# Minibinder variants against a Fusarium reductase

The target is 2,5-diamino-6-ribosylamino-4(3H)-pyrimidinone 5'-phosphate reductase from Fusarium.

Target sequence: MPQLRYNVTTSLDGYIASLDGSADWNIDDSTIDFDALYEEFDFFVMGRKTYEIMLSFGGPDENRLCNRPKENVIVASRSLKPEDFPGITILSTNVVEFIRQLKLGAGKDIWLMGGNDLATQCLRAGLVDTIEAAIMPVVLGEGIKLIDSCENLPVRLNLLGSERLESGIIMTRYAVMQEPCK

Starting minibinder sequence: MKNLTPEELAEAAIENGGSKEILREYDRELIKKAAREFLTGKISPKKYSPEERKGVARFVILYNSLDD

A model of the two together, with the target as the first chain:
């Protein structure tokens, strides 16, 4: 059964982006094998703003997802027009339920790519299996949180693994426990 | 300068590093059209250097702020 993996970069103090939405403070570390990481997944789920930022680095036919089946790349948006983006699936409603159905099916894992609002919705629904943070060696003091407040917090995590990179990045992987936090 | 095509505005925004200062000089609708050149692939971000693409990313971020 596909696992829903919230895999993102964060600052040490828990932000995925600066308040303006920028992430210029991210470190490019060439020892990270992104090709291997992408091959762990069949499905890619994100909000509109996350998709638009991805497009700023390579257009609809020039990104890492452009050769994936349309049904495997899901963008939550009420404003994007499907005719402008024929290579992806745009959902204006029911994105959380769509992800629930993916988890009941077959295939490799589901990459929850962001933003914090979609990730929070998935966490509220009990759908997030892992939080996988690449912790950048930076403190921002403010920004866009990894997860917003929601009624089922706090949620306990169980460490599955970690790796320190020479760049100072700490790669972490945590299982999300479904038990009430004490 | 105020008669720029969407593509010319996008080039100016990259040179400006995606700064909000461009909002003082250009119409919001032209800014939105210029951002869509990147989003739809009419202008490929990959034709720019890695450093210039930081300006593209910041310009898209600026565009996203106009939707709010």
């Amino acid at each position: 059964m596909p696992q829903l993996r919230y895999n993102v970069t964060t600052s040490l103090d828990g932000y995925i982006a600066s308040l303006d939405g920028s992430a210029d403070w991210n470190i490019d570390d060439s020892t990270i094998d992104f090709d291997a990481l992408y091959e762990e997944f069949d499905f890619f789920v994100m909000g509109r703003k996350t998709y638009e930022i991805m497009l700023s680095f390579g257009g609809p036919d020039e990104n890492r997802l452009c050769n994936r089946p349309k049904e495997n790349v899901i963008v939550a948006s009420r404003s994007l027009k499907p005719e402008d983006f024929p290579g992806i699936t745009i959902l204006s409603t029911n994105v959380v339920e769509f992800i629930r159905q993916l988890k009941l099916g077959a295939g490799k894992d589901i990459w929850l790519m962001g933003g914090n609002d979609l990730a929070t919705q998935c966490l509220r629904a009990g759908l997030v299996d892992t939080i996988e943070a690449a912790i950048m060696p930076v403190v921002l003091g403010e920004g866009i949180k990894l997860i917003d407040s929601c009624e089922n917090l706090p949620v306990r995590l169980n460490l599955l693994g970690s790796e320190r990179l020479e760049s100072g990045i700490i790669m972490t992987r945590y299982a999300v426990m479904q038990e009430p936090c004490k | 300068m105020k008669n720029l095509t969407p593509e010319e505005l996008a080039e100016a925004a990259i040179e400006n590093g995606g700064s909000k200062e461009i909002l003082r000089e250009y119409d919001r609708e032209l800014i939105k059209k210029a951002a869509r050149e990147f989003l739809t692939g009419k202008i490929s971000p990959k034709k720019y250097s890695p450093e210039e693409r930081k300006g593209v990313a910041r310009f898209v971020i600026l565009y996203n702020s106009l939707d709010d």

All structures and binding effects described here are computational predictions, with no experimental measurement behind them.

## Helix 4 of the binder

The first variant introduces V60F into the starting design, which serves as the initial reference. Binder V60, in helix 4, rests against E52 and S56 of a target helix. Predicted affinity decreases sharply. The variant cannot be placed on the target with confidence, so its contacts are unknown. A likely explanation is that the two helices approach closely here, leaving room for valine but not for an aromatic ring.

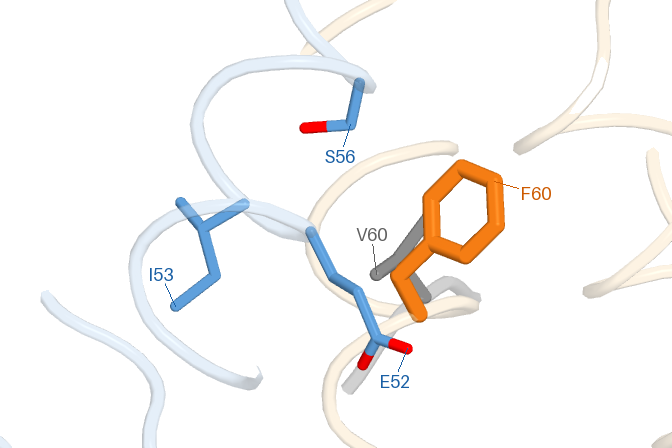
V60F is shown with target E52, I53 and S56, with the old side chain in gray, the new one in orange and target residues in blue. The close-ups each come from a single predicted structure, whose polar contacts are dashed; the text goes by what most predictions agree on, which may be fewer bonds.

One residue along, I61L replaces an isoleucine that contacts target G21, S22 and I53. Predicted affinity is essentially unchanged, and the mutation is not retained. Leucine reaches the same target residues, while binder Y63 gains a contact with target E52. The site appears to accept a nonpolar side chain of this volume with either branching pattern.

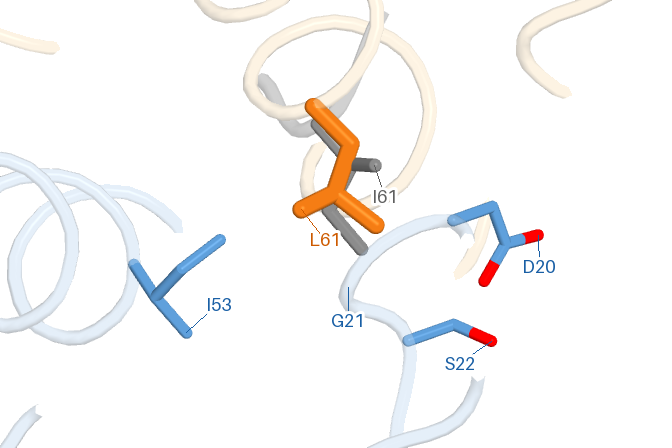
I61L is shown with target D20, G21, S22 and I53.

R58K changes the helix 4 arginine that forms a salt bridge with D24, in a target loop. The variant is about level with the reference in predicted affinity, so arginine stays. Lysine forms the same salt bridge, suggesting that a positive charge on a long, flexible side chain is sufficient, without the particular geometry of arginine's guanidinium group.

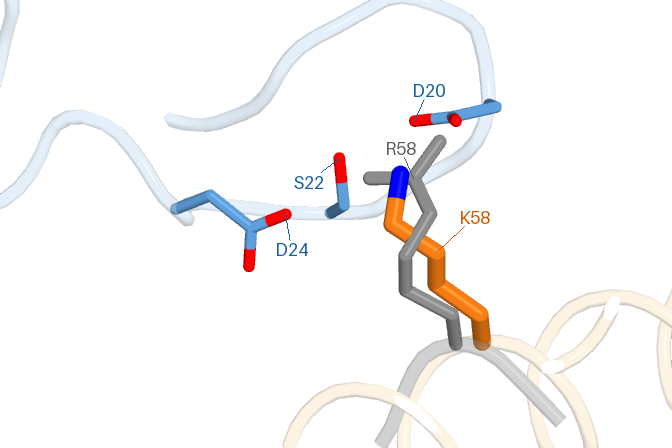
R58K is shown near target D20, S22 and D24.

V60Q puts glutamine in place of the valine lying against target E52 and S56. A large decrease in predicted affinity follows, and no reliable binding arrangement emerges. Glutamine could in principle hydrogen bond with either target residue, but like phenylalanine it is longer than valine, and it may also bury a polar amide without a suitable partner. Polar neighbors do not necessarily call for a polar side chain.

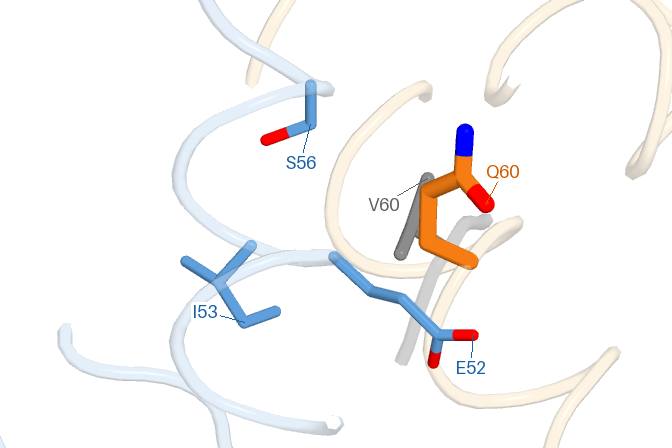
V60Q is shown with target E52, I53 and S56.

## Helix 3 and the adjoining loop

In the binder loop after helix 3, G41L replaces a glycine that only grazes target P60. Predicted affinity decreases greatly, and the position of the binder becomes uncertain. So slight a contact does not explain the loss. Glycine can adopt backbone angles that are unfavorable for other residues, and the loop may need that freedom to present its contacting side chains.

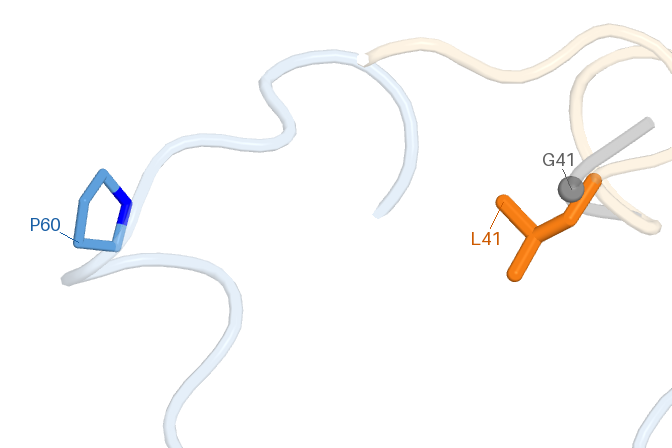
G41L is shown beside target P60.

Further along this loop, K46A shortens a lysine that lies against target G58 and E62 and hydrogen bonds to the E62 backbone. The result is a decrease in predicted affinity, with no dependable model of the complex. Alanine has neither the reach nor the charged amino group of lysine, so it probably gives up both surface contact and a favorable polar interaction with this acidic target loop.

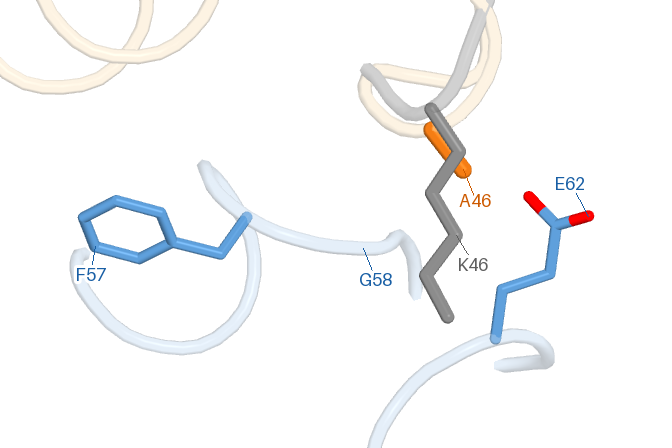
K46A is shown with target F57, G58 and E62.

F38A removes an aromatic ring from helix 3, where the phenylalanine makes only marginal contact with target L55 and G59. Predicted affinity decreases steeply, and the binding geometry is left unresolved. The direct contacts seem too weak to account for this. F38 may instead support the binder's own core and hold helix 3 and the loop in position, a role that an inspection of the interface alone would miss.

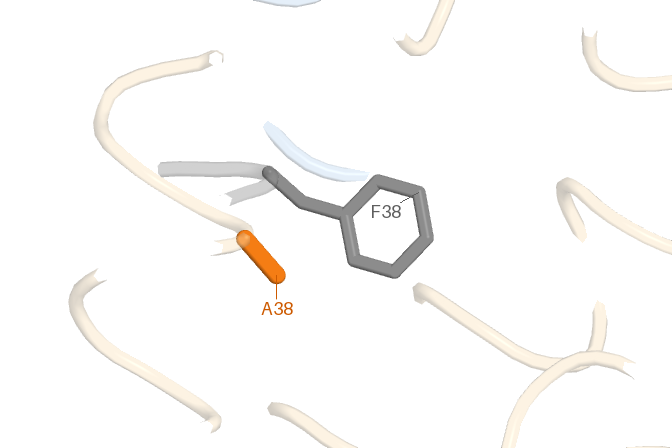
F38A is shown alone, as no target residue is close enough to be drawn.

## Positions around target S56 and F57

The reference is still the starting design when V60Y substitutes tyrosine for the helix 4 valine facing target E52 and S56. Predicted affinity decreases by a wide margin, without a trustworthy placement of the binder. Adding a hydroxyl to the ring offers no rescue. Phenylalanine, glutamine and tyrosine differ in polarity but all exceed valine in size, making limited space the simplest common explanation.

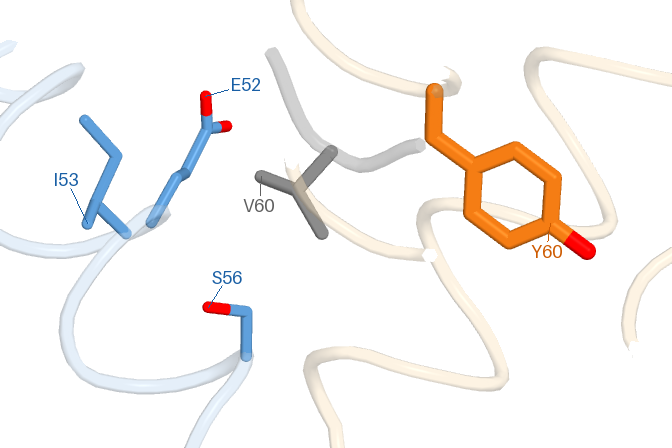
V60Y, laid onto the pose of the earlier design, is shown with target E52, I53 and S56.

A57M lengthens the helix 4 alanine that touches target F57. This variant shows a decrease in predicted affinity, and its orientation on the target is uncertain. Methionine is chemically suited to an aromatic neighbor, so the difficulty is more likely its length, which may exceed the gap between the binder helix and the target.

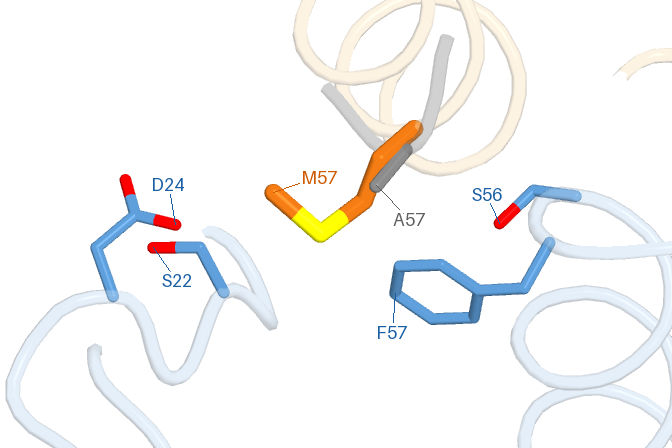
A57M is shown with target S22, D24, S56 and F57.

K46E reverses the charge of the loop lysine that contacts target G58 and E62 and bonds to the backbone of the latter. The decrease in predicted affinity is large, and no well-defined complex is obtained. Glutamate's side chain cannot donate a hydrogen bond and would bring negative charge close to target E62. Repulsion added to lost interactions could explain why this variant fares worse than K46A.

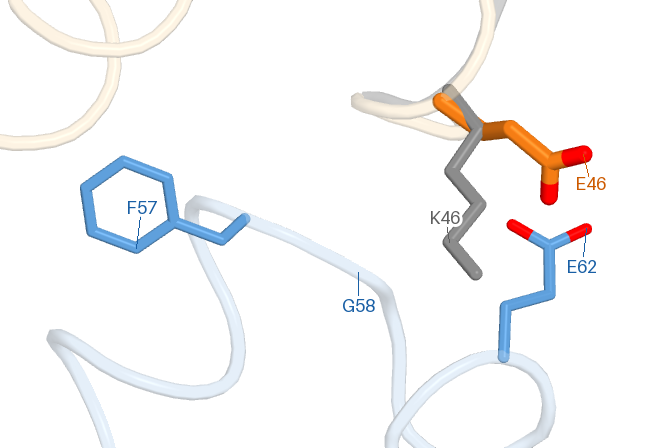
K46E is shown with target F57, G58 and E62.

A57V adds two methyl groups to the binder alanine next to target F57. Predicted affinity increases, and this variant becomes the reference. Valine contacts the same phenylalanine and gains no new partner, so the benefit probably comes from a closer fit against the ring. Together with A57M, this suggests a small space that a short, branched side chain can fill but a long one overruns.

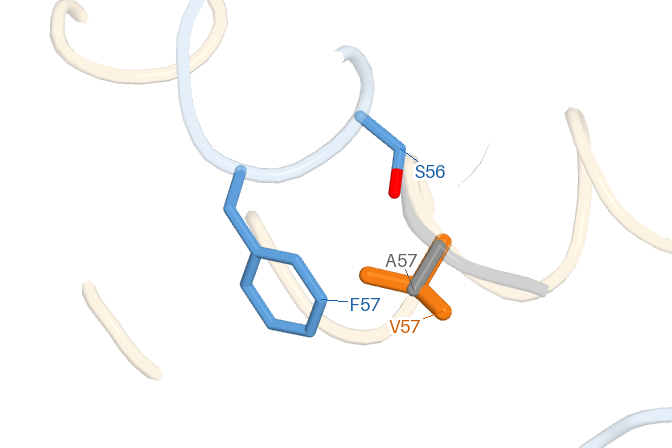
A57V is shown with target S56 and F57.

## The loop and its flanking helices

With A57V in place, P45T replaces the binder loop proline that sits against target S56, F57 and G58. Predicted affinity decreases substantially, and the modelled placement is unreliable. Proline provides a compact nonpolar surface and also restricts the backbone. Threonine, although similar in size, is more polar and lacks the ring, so it may both fit less well and loosen the loop.

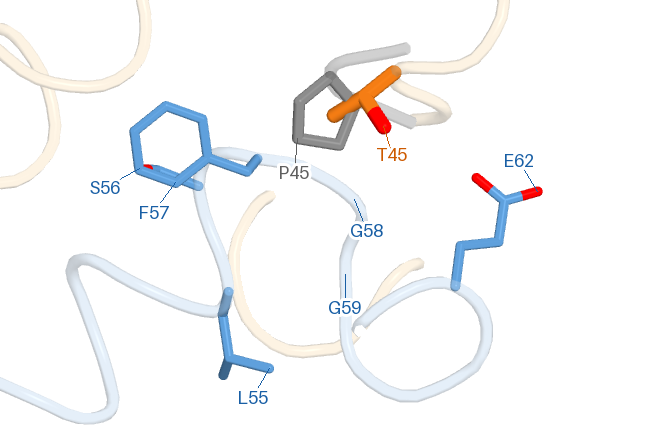
P45T is shown with target L55, S56, F57, G58, G59 and E62.

In helix 3, L39F enlarges a leucine that contacts target E52 and L55. A large decrease in predicted affinity results, with no convincing bound arrangement. Both side chains are hydrophobic, which points to shape as the likely cause: a broad, rigid ring may not settle against the target helix as leucine does.

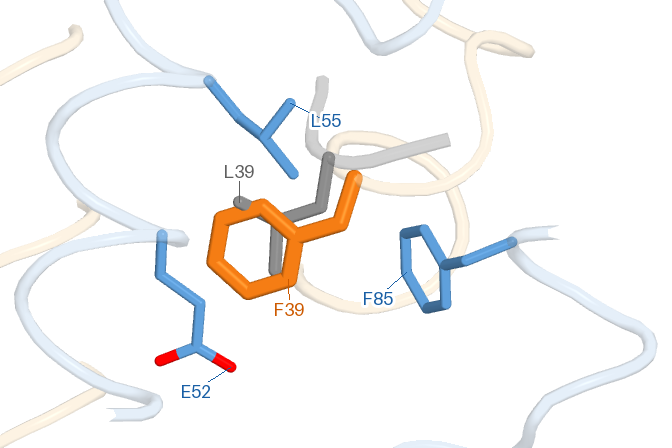
L39F is shown with target E52, L55 and F85.

N64Q extends by one methylene group the helix 4 asparagine that rests against target K49. Predicted affinity increases strongly, and the variant, which also carries A57V, becomes the reference. Glutamine keeps the K49 contact and adds hydrogen bonds to the K49 backbone and to target E52. The extra length apparently brings the amide within reach of these partners. Elsewhere, the salt bridge between binder R36 and target D84 is lost, suggesting that this pair is dispensable in the new arrangement.

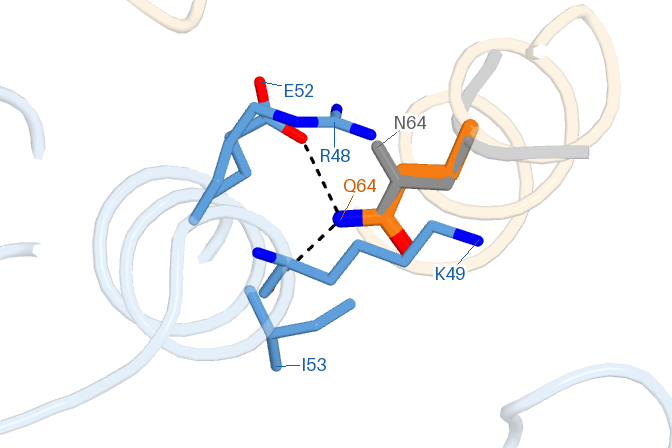
N64Q is shown with target R48, K49, E52 and I53.

On this background, R58E substitutes an acid for the helix 4 arginine paired with target D24. Relative to the reference, predicted affinity decreases, and the mutation is dropped. Glutamate makes no persistent contact with the target. Since lysine preserved both the salt bridge and the predicted affinity, positive charge seems to be the useful feature here, whereas a carboxylate would be repelled by D24.

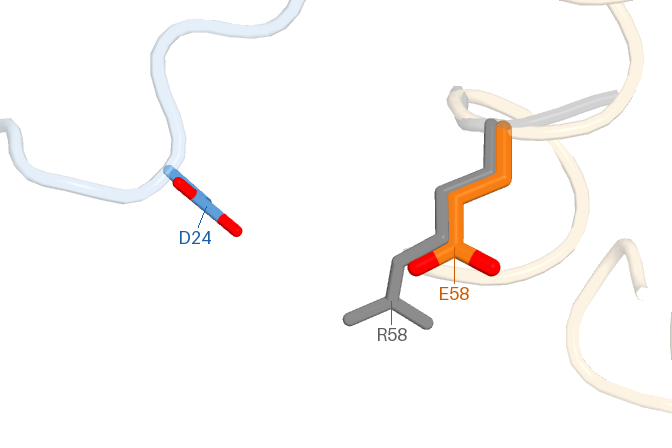
R58E is shown with target D24.

P45K places lysine at the position of the loop proline that meets target S56, F57 and G58. Predicted affinity decreases greatly, leaving the reference as it was. Lysine only brushes target L55 and G59. Binder S44 loses its hydrogen bond to target E62, and binder K46 loses both its G58 contact and its bond to the E62 backbone. A new contact between binder T40 and target F85 does not compensate. These changes at neighboring residues support the inference from P45T that proline organizes the loop as well as touching the target.

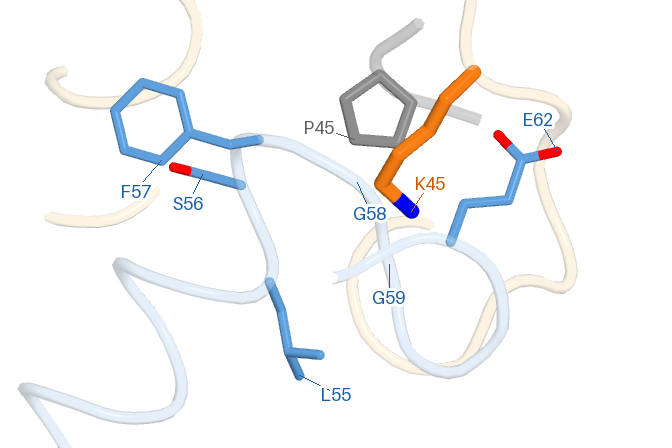
P45K is shown with target L55, S56, F57, G58, G59 and E62.

## The complex and its interface

The best design combines A57V and N64Q. Its predicted affinity is much higher than that of the starting design, and its interface is modelled with confidence.

Final minibinder sequence: MKNLTPEELAEAAIENGGSKEILREYDRELIKKAAREFLTGKISPKKYSPEERKGVVRFVILYQSLDD

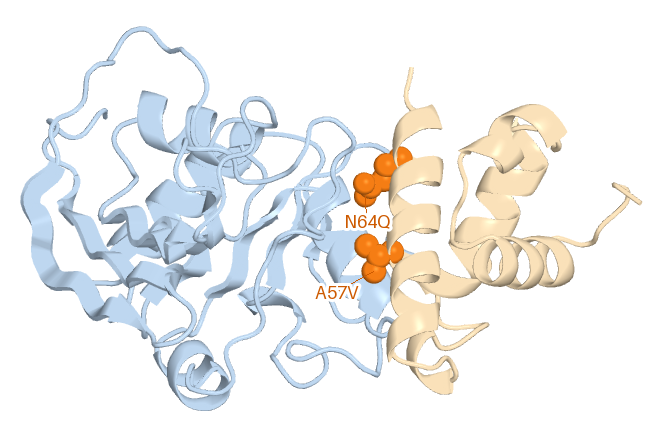
The final complex is shown with the target in pale blue, the binder in pale orange and the side chains that differ from the start as orange spheres.

Along binder helix 4, the predictions favor side chains closely matched in size to the target surface. Valine suits position 57, against target F57, and position 60, against target E52 and S56. Position 61 accepts isoleucine or leucine near target G21, S22 and I53. Position 64 favors glutamine, whose amide reaches target E52 and the K49 backbone, and position 58 favors arginine or lysine opposite target D24. The V56 contact with target S56 and the D67 salt bridge with target R48 persist, although neither binder residue was varied.

In helix 3 and the loop, the predictions favor L39 against target E52 and L55, P45 against target S56, F57 and G58, and K46 beside target E62, to which the untested S44 also hydrogen bonds. They likewise favor keeping F38 and G41, probably to maintain the binder's shape. The changes they disfavor are larger side chains at positions 39 and 60, a long one at 57, acidic residues at 46 and 58, truncation at 38 or 46, and replacement of the loop's glycine or proline.